A phenylalanine in a surface loop, set between an aspartate and a nearby leucine-bearing strand, gave this site its oily center and polar rim. The target was ribonuclease T1 from Lasiosphaeriaceae, and the binder was a 90-residue minibinder. All structures and binding effects described here came from computed models of the complex, not from measurement.

Target sequence: MQPPTFSLVALGLALAQIATAAPAPAALALSVRTVTNLPPSDQFITCPKYLYSRPQAEKAIQKGIDMAPKAKTKTDYPHKFGNNKKLVFSDKCKGKQLWEYPLLRGSSIYSGTGDPGADRVVFVINSSDPVKKPTSDGIYCGVMSHDGVKTDGDFAICPVKD

Starting binder: MRLTPKEYAEELSKMSIEELRQYMKDTAKQVVLEYKDNEEQLFKESFYDLKALRHLIRSAKDGERKKGYIEIFSEYIENSNEFLLEAEKQ

This is the structural model for those sequences.
């Protein structure tokens, strides 16, 4: 009989002990924010320079919802996205207030400060006033990028590839 | 010799999840190192690998193996991004 390594568990208990690395304060690192309408788990997002996974988009939206009460100016993130150029996002987001949050290419999630890069996840926060009425829910709408466009400041959709 | 993504998936299915995880991480690194200066070809090679992983996800009958394939699919993308970022620092 061989417990493991690391044992102590050894057994599936040891592996369950590793799960205790989940943050004790659920509000700090727990993914309490449900994000619906994410791309299927066997698809990915194709921006001009980078590919993004479903978990990367999900985590960026969750962070954006957490940061919404702290974002005071138009240059803070997240912020409302007007979509004046009428980019086509998911039908689940039609008629709703869009928000944008930076999507970073590495393993990092945008902290709220520093270089936001070119790529943004676009989402809905399921609340009429996210600052005063925090919500646990978000809706994935798409990803967009400043890369690959001719006009400075414009965005193009990053398509989901199946 | 060019296996189709489905044929490639059949060969990949012979590995354990942990063997496949390491193999696909190494594969992502090799693809990035070879094609970091040619975005079109980098994406084409990455798409071939991801299509094979998609076949594994869709054909898996065991829930634990299916979960592992889904994780490896996302990890391939995330690892490729990290390797590309590392290569740009050179």
């Amino acid at each position: 009989m061989q417990p493991p390594t690391f044992s102590l568990v050894a057994l599936g208990l040891a592996l369950a002990q590793i799960a205790t690395a989940a943050p004790a304060p659920a509000a700090l690192a727990l993914s309490v924010r449900t994000v619906t309408n994410l791309p299927p788990s066997d698809q990915f997002i194709t921006c001009p320079k980078y590919l993004y996974s479903r978990p990367q988009a999900e985590k960026a939206i969750q962070k954006g919802i957490d940061m919404a009460p702290k974002a005071k100016t138009k240059t803070d993130y997240p912020h409302k996205f007007g979509n004046n150029k009428k980019l086509v996002f998911s039908d689940k987001c039609k008629g709703k207030q869009l928000w944008e949050y930076p999507l970073l290419r590495g393993s990092s999630i945008y902290s709220g400060t520093g270089d936001p890069g070119a790529d943004r996840v676009v989402f809905v926060i399921n609340s009429s006033d996210p600052v005063k009425k925090p919500t646990s829910d978000g809706i994935y709408c798409g990803v967009m990028s400043h890369d690959g466009v001719k006009t400075d400041g414009d965005f193009a959709i990053c398509p989901v590839k199946d | 010799m060019r296996l189709t993504p489905k044929e490639y998936a059949e060969e990949l299915s012979k590995m354990s999840i942990e063997e496949l995880r390491q193999y696909m991480k190494d594969t992502a690194k090799q693809v990035v190192l070879e094609y970091k200066d040619n975005e079109e070809q980098l994406f084409k090679e990455s798409f071939y690998d991801l299509k094979a992983l998609r076949h594994l996800i869709r054909s898996a009958k065991d829930g634990e193996r299916k979960k592992g394939y889904i994780e490896i699919f996302s990890e391939y993308i995330e690892n490729s991004n990290e390797f590309l970022l590392e290569a740009e620092k050179q």

The binder's third and fourth helices formed the interface, with Phe47, Leu50, Phe73 and Ile77 gathered around the target's Phe44. Each variant carried replacements in the binder and was compared with the parent, the best design up to that point.

The first variant combined Leu50→Met, Glu78→Tyr and Asn81→Asp, and was predicted to bind much more weakly. In the parent, Leu50 lay against target Phe44, while Glu78 and Asn81 hydrogen-bonded to target Ser53 and the backbone of target Leu51. The variant found no reliable placement, and no single replacement could be blamed.

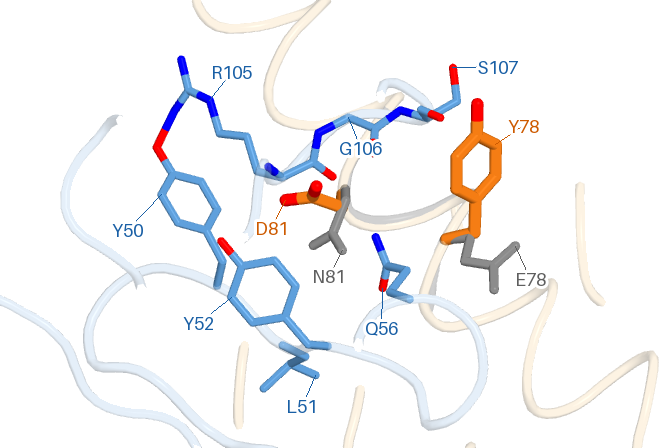
Asn81→Asp and Glu78→Tyr, overlaid on the parent's pose near target Leu51 and Gln56, with old side chains gray, new ones orange and target residues blue. These views use one predicted model apiece and draw its polar contacts as dashes; the text follows the consensus of the predictions, so the two can differ.

Glu78→His, Asn81→Gln and Glu82→His together also gave much weaker predicted binding. His78 kept the bond to target Ser53 and Gln81 added hydrogen bonds, but His82 lost the glutamate's hold on target Gly106 and Ser107. The binder shifted, shedding contacts along its third helix that the new bonds apparently could not replace.

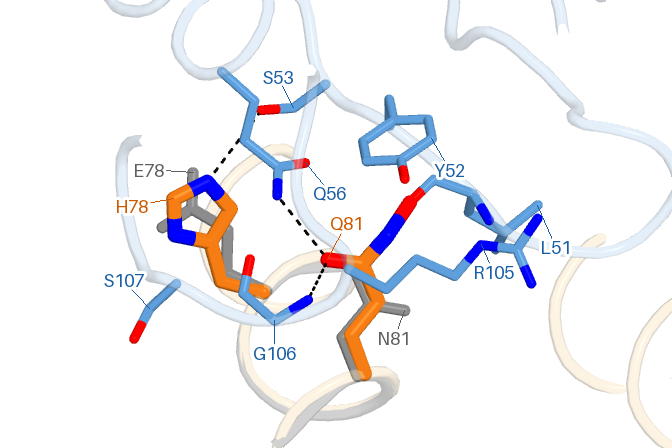
Asn81→Gln and Glu78→His near target Ser53, Gln56 and Gly106, with the parent overlaid on the new pose.

With Phe43→Trp, Phe47→Ala and Glu78→Ser, the binder was predicted to bind far more weakly. Trp43 moved away from target Pro48, Lys49 and Tyr50. Ala47 only grazed target Phe44, and Ser78 made no bond to target Ser53. Trimming two contact residues probably left the interface underpacked.

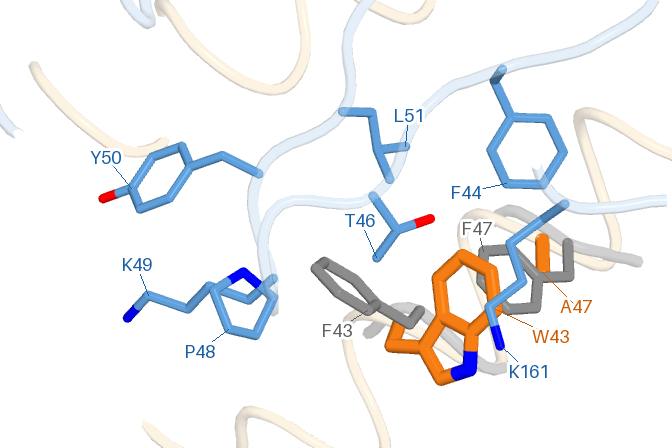
Phe43→Trp and Phe47→Ala near target Phe44, Thr46 and Leu51.

Phe43→Met alone was predicted to bind more tightly and became the parent. The ring had spanned target Thr46 and Pro48 through Leu51, whereas methionine touched only Pro48 and Lys49. Binder Glu39 and Leu42 now reached that lysine too, although Glu78 lost its bond to target Ser53. A flexible chain may have let this end of the helix settle closer.

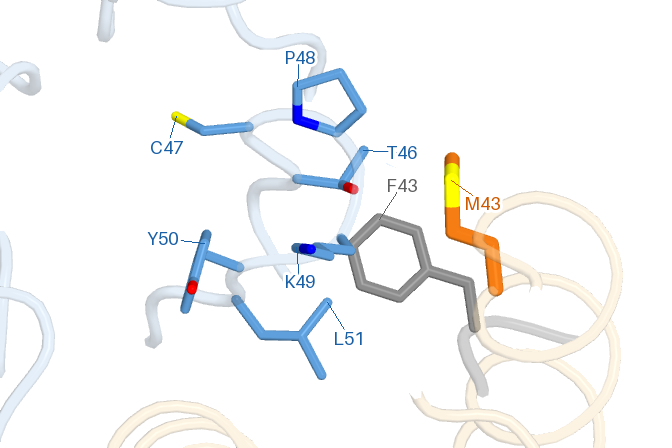
Phe43→Met beside target Pro48 and Lys49.

The combination of Glu39→Leu, Leu42→Met and Arg54→Glu was predicted to bind much more weakly, and no dependable pose emerged. The first two positions had rested on target Lys49, while Arg54 had hydrogen-bonded to the backbone of target Asp42, Lys161 and Asp162. Glutamate cannot donate such bonds and might be repelled by the aspartates, though its effect was not isolated.

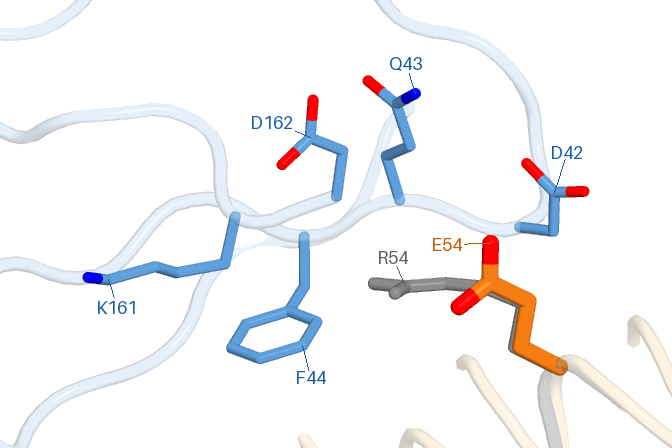
Arg54→Glu near target Asp42 and Asp162, overlaid on the parent's pose.

Ser80→Arg, on the fourth helix, gave tighter predicted binding and was carried forward. Serine had scarcely reached target Leu51. Arginine lay against it and hydrogen-bonded to the backbone of target Lys49. Its long stem and polar tip seemed to outweigh small packing losses elsewhere.

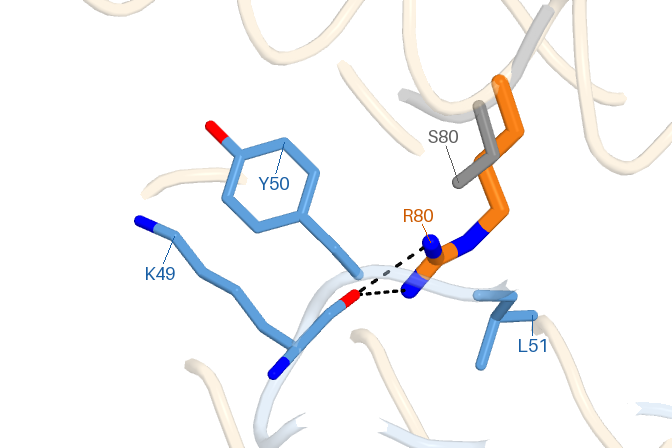
Ser80→Arg beside target Lys49 and Leu51.

After Leu50→Phe, the binder was predicted to bind far more weakly. The ring kept leucine's contact with target Phe44 and added target Leu51, but binder Phe47 lost target Lys161. Extra bulk in the center may have disturbed its neighbors.

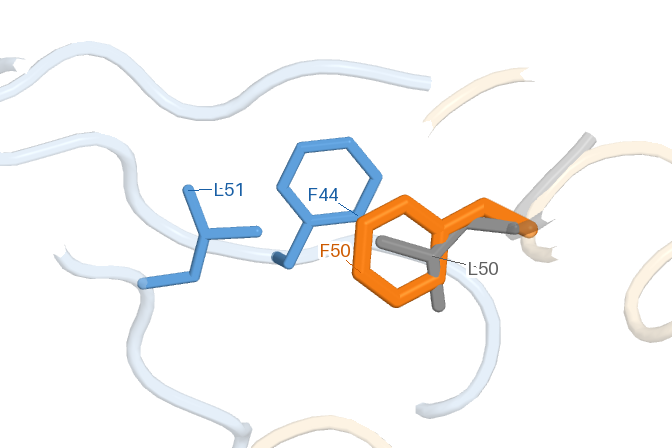
Leu50→Phe beside target Phe44 and Leu51.

A variant bearing Arg54→Gln, His55→Asn and Ser74→Asp was predicted to bind more tightly and became the parent. Gln54 kept the backbone bond to target Asp42 but released target Asp162, while binder Arg58 gained packing and a backbone bond at Asp42. Asp74 added target Ser53 to its contact with Pro55. Position 55 had no lasting target contact in either form. The credit could not be divided among the three.

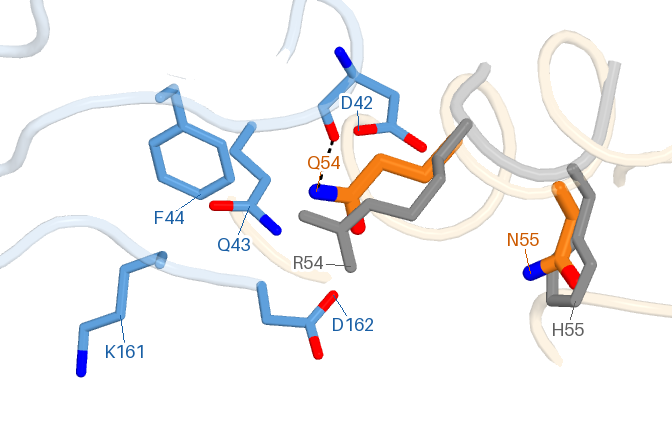
Arg54→Gln and His55→Asn near target Asp42 and Asp162.

Much weaker binding was predicted for Leu50→Tyr, Phe73→Leu and Leu85→Ala. The tyrosine hydrogen-bonded to the backbone of target Asp42, but Leu73 lost target Gln43 and Phe44, and Ala85 gave up most of its packing on target Tyr50 and Arg105. Binder Arg58 also lost its recent gains. A ring at position 50 may again have fitted poorly.

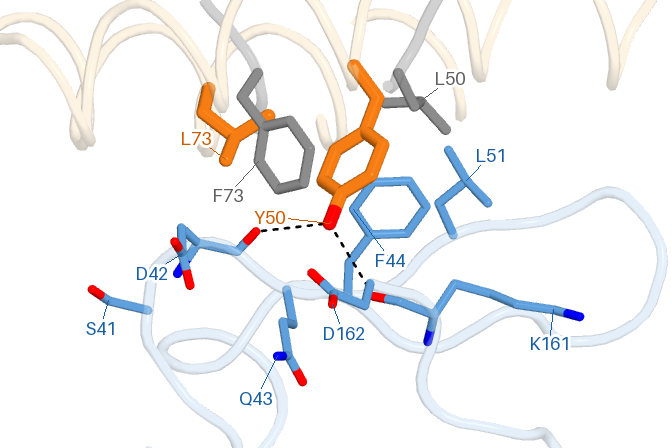
Leu50→Tyr and Phe73→Leu around target Asp42, Gln43 and Phe44.

Met43→Leu was predicted to bind about as tightly as the parent, so methionine stayed. Leucine preserved the contact with target Lys49 and added Pro48, suggesting that either medium-sized aliphatic chain suited this spot.

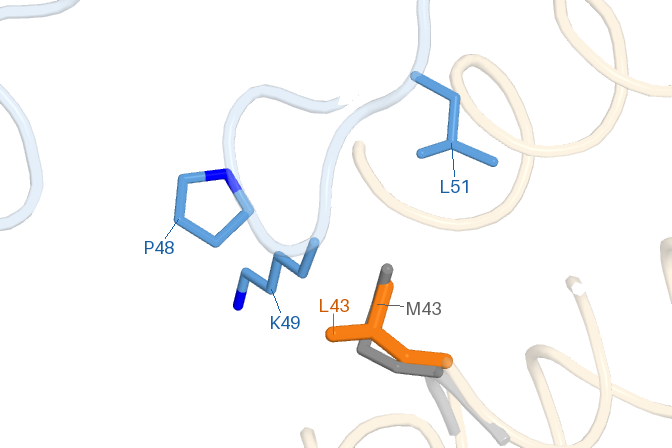
Met43→Leu beside target Pro48 and Lys49.

Glu82→Ile, Leu85→Glu and Glu88→Leu left predicted binding essentially unchanged and were not kept. Ile82 lost the hydrogen bonds to target Ser107, and Leu88 lost a salt bridge to target Lys49 and a bond to target Tyr50. Glu85 bonded to that tyrosine instead, perhaps compensating in part.

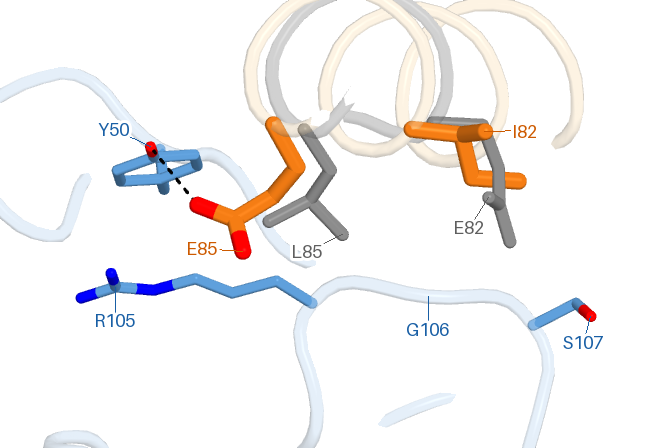
Leu85→Glu and Glu82→Ile near target Tyr50, Arg105 and Ser107.

The variant with Lys51→Tyr, Phe73→Leu and Glu78→Val was predicted to bind about equally well, and the parent stood. Tyr51 gave up a backbone bond to target Asp162, Leu73 touched only target Asp42, and Val78 added packing on target Gln56. Since Leu73 was tolerated here, it seemed unlikely to explain the earlier drop by itself.

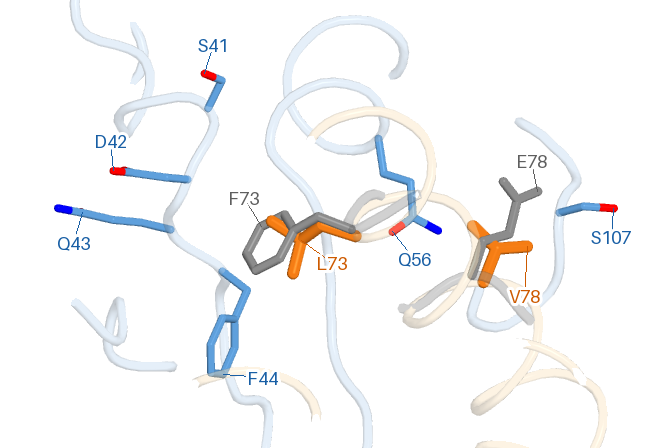
Phe73→Leu and Glu78→Val near target Asp42, Phe44, Gln56 and Ser107.

Asn81→Phe was predicted to bind much more weakly, with no trustworthy pose. Asparagine had packed on target Tyr50 and hydrogen-bonded to the backbone of target Leu51. A large ring with no polar group probably both crowded the strand and left its backbone without a partner.

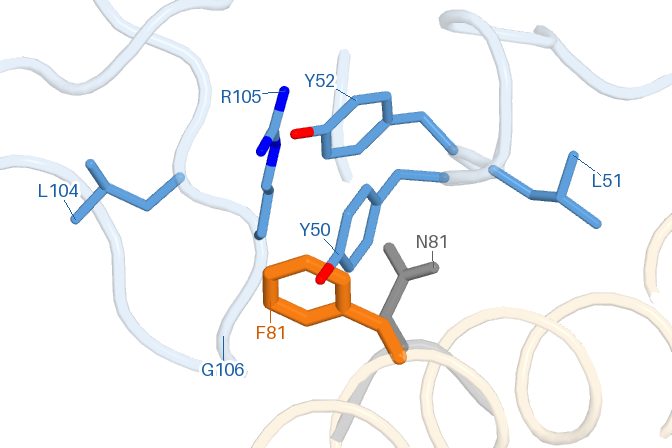
Asn81→Phe near target Tyr50 and Leu51, overlaid on the parent's pose.

For Glu39→Asp, predicted binding was about the same, and glutamate was retained. The shorter acid still touched target Lys49 and now formed a salt bridge with it. Ion pairs at an interface edge often add little, because water competes for both charges.

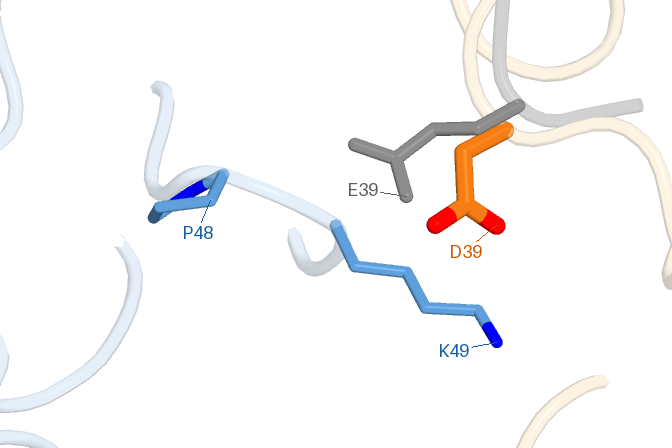
Glu39→Asp beside target Pro48 and Lys49.

Leu50→Ile, Ile57→Lys and Glu78→Asp produced a variant predicted to bind more weakly. All three kept their partners, target Phe44, Asp42 and Ser107 respectively, and Lys57 added a backbone bond to target Ser41. However, binder Phe47 lost target Lys161 and Arg58 loosened its hold on target Asp42. The contacts did not single out a cause.

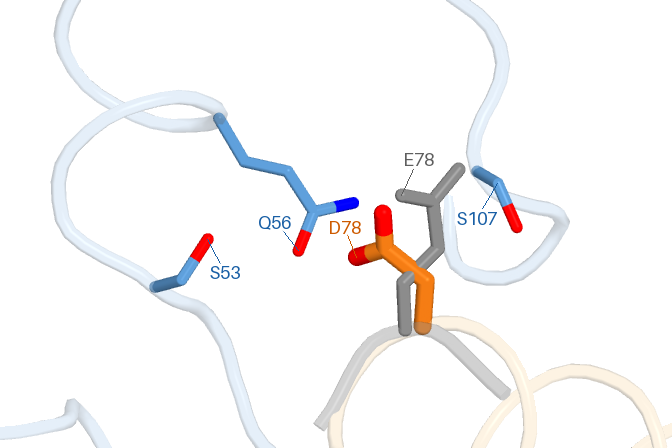
Glu78→Asp near target Ser53, Gln56 and Ser107.

Weaker binding was predicted for Ile77→Phe. The ring touched the same target residues as isoleucine: Phe44, Leu51, Tyr52 and Ser53. Although packing on Leu51 increased elsewhere, binder Glu39, Met43 and Arg80 all lost contacts with target Lys49. The larger side chain may have tilted the binder away from that loop.

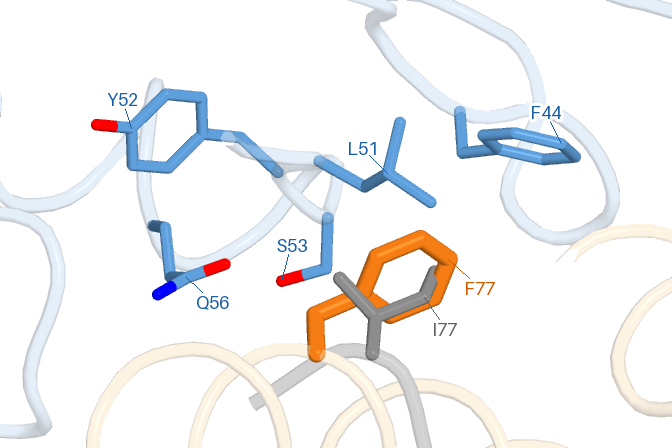
Ile77→Phe among target Phe44, Leu51, Tyr52 and Ser53.

Met43→Tyr, Leu50→Glu and Glu78→Lys were together predicted to bind more weakly. Tyr43 left target Lys49 for Thr46 and Lys161, and Lys78 added target Gln56. Glu50 hydrogen-bonded to the backbone of target Phe44, but binder Phe47 lost contact with that residue. A charge in this oily center probably cost more than the new bond returned.

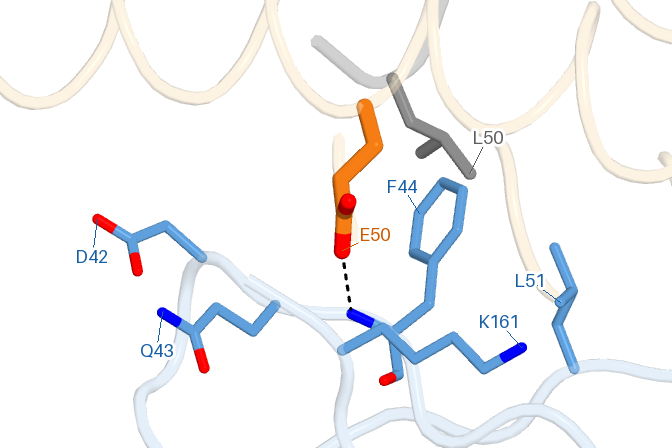
Leu50→Glu near target Phe44 and Leu51.

The best design overall therefore carried Phe43→Met, Arg54→Gln, His55→Asn, Ser74→Asp and Ser80→Arg. It had a confidently modelled interface and was predicted to bind much more tightly than the starting binder.

Final binder: MRLTPKEYAEELSKMSIEELRQYMKDTAKQVVLEYKDNEEQLMKESFYDLKALQNLIRSAKDGERKKGYIEIFDEYIENRNEFLLEAEKQ

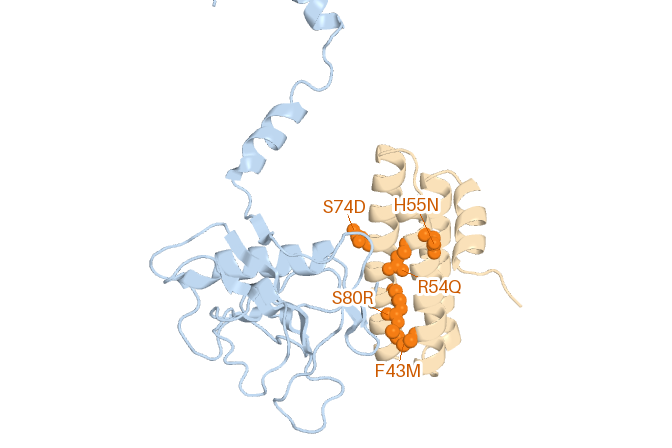
The final complex, with the target pale blue, the binder pale orange and side chains that differ from the start as orange spheres.

For this target, the predictions favored a closely fitted hydrophobic center around its Phe44 and Leu51, built from binder Phe47, Leu50, Phe73 and Ile77. Enlarging position 50 or 77 to phenylalanine was unfavorable, and no variant that replaced Leu50 matched its parent. At binder position 43, beside target Lys49, they favored methionine or leucine over an aromatic ring.

Around that center, they favored polar side chains able to reach the target's backbone: a long Arg80 for target Lys49, a compact Asn81 for target Leu51, and Gln54 and Arg58 for target Asp42. Binder positions 39, 82, 85 and 88 appeared more forgiving, at least in the forms and combinations tried. The models argued against extra bulk in the center, a ring at position 81 and, less certainly, acids at positions 50 and 54, even where a replacement brought new contacts of its own.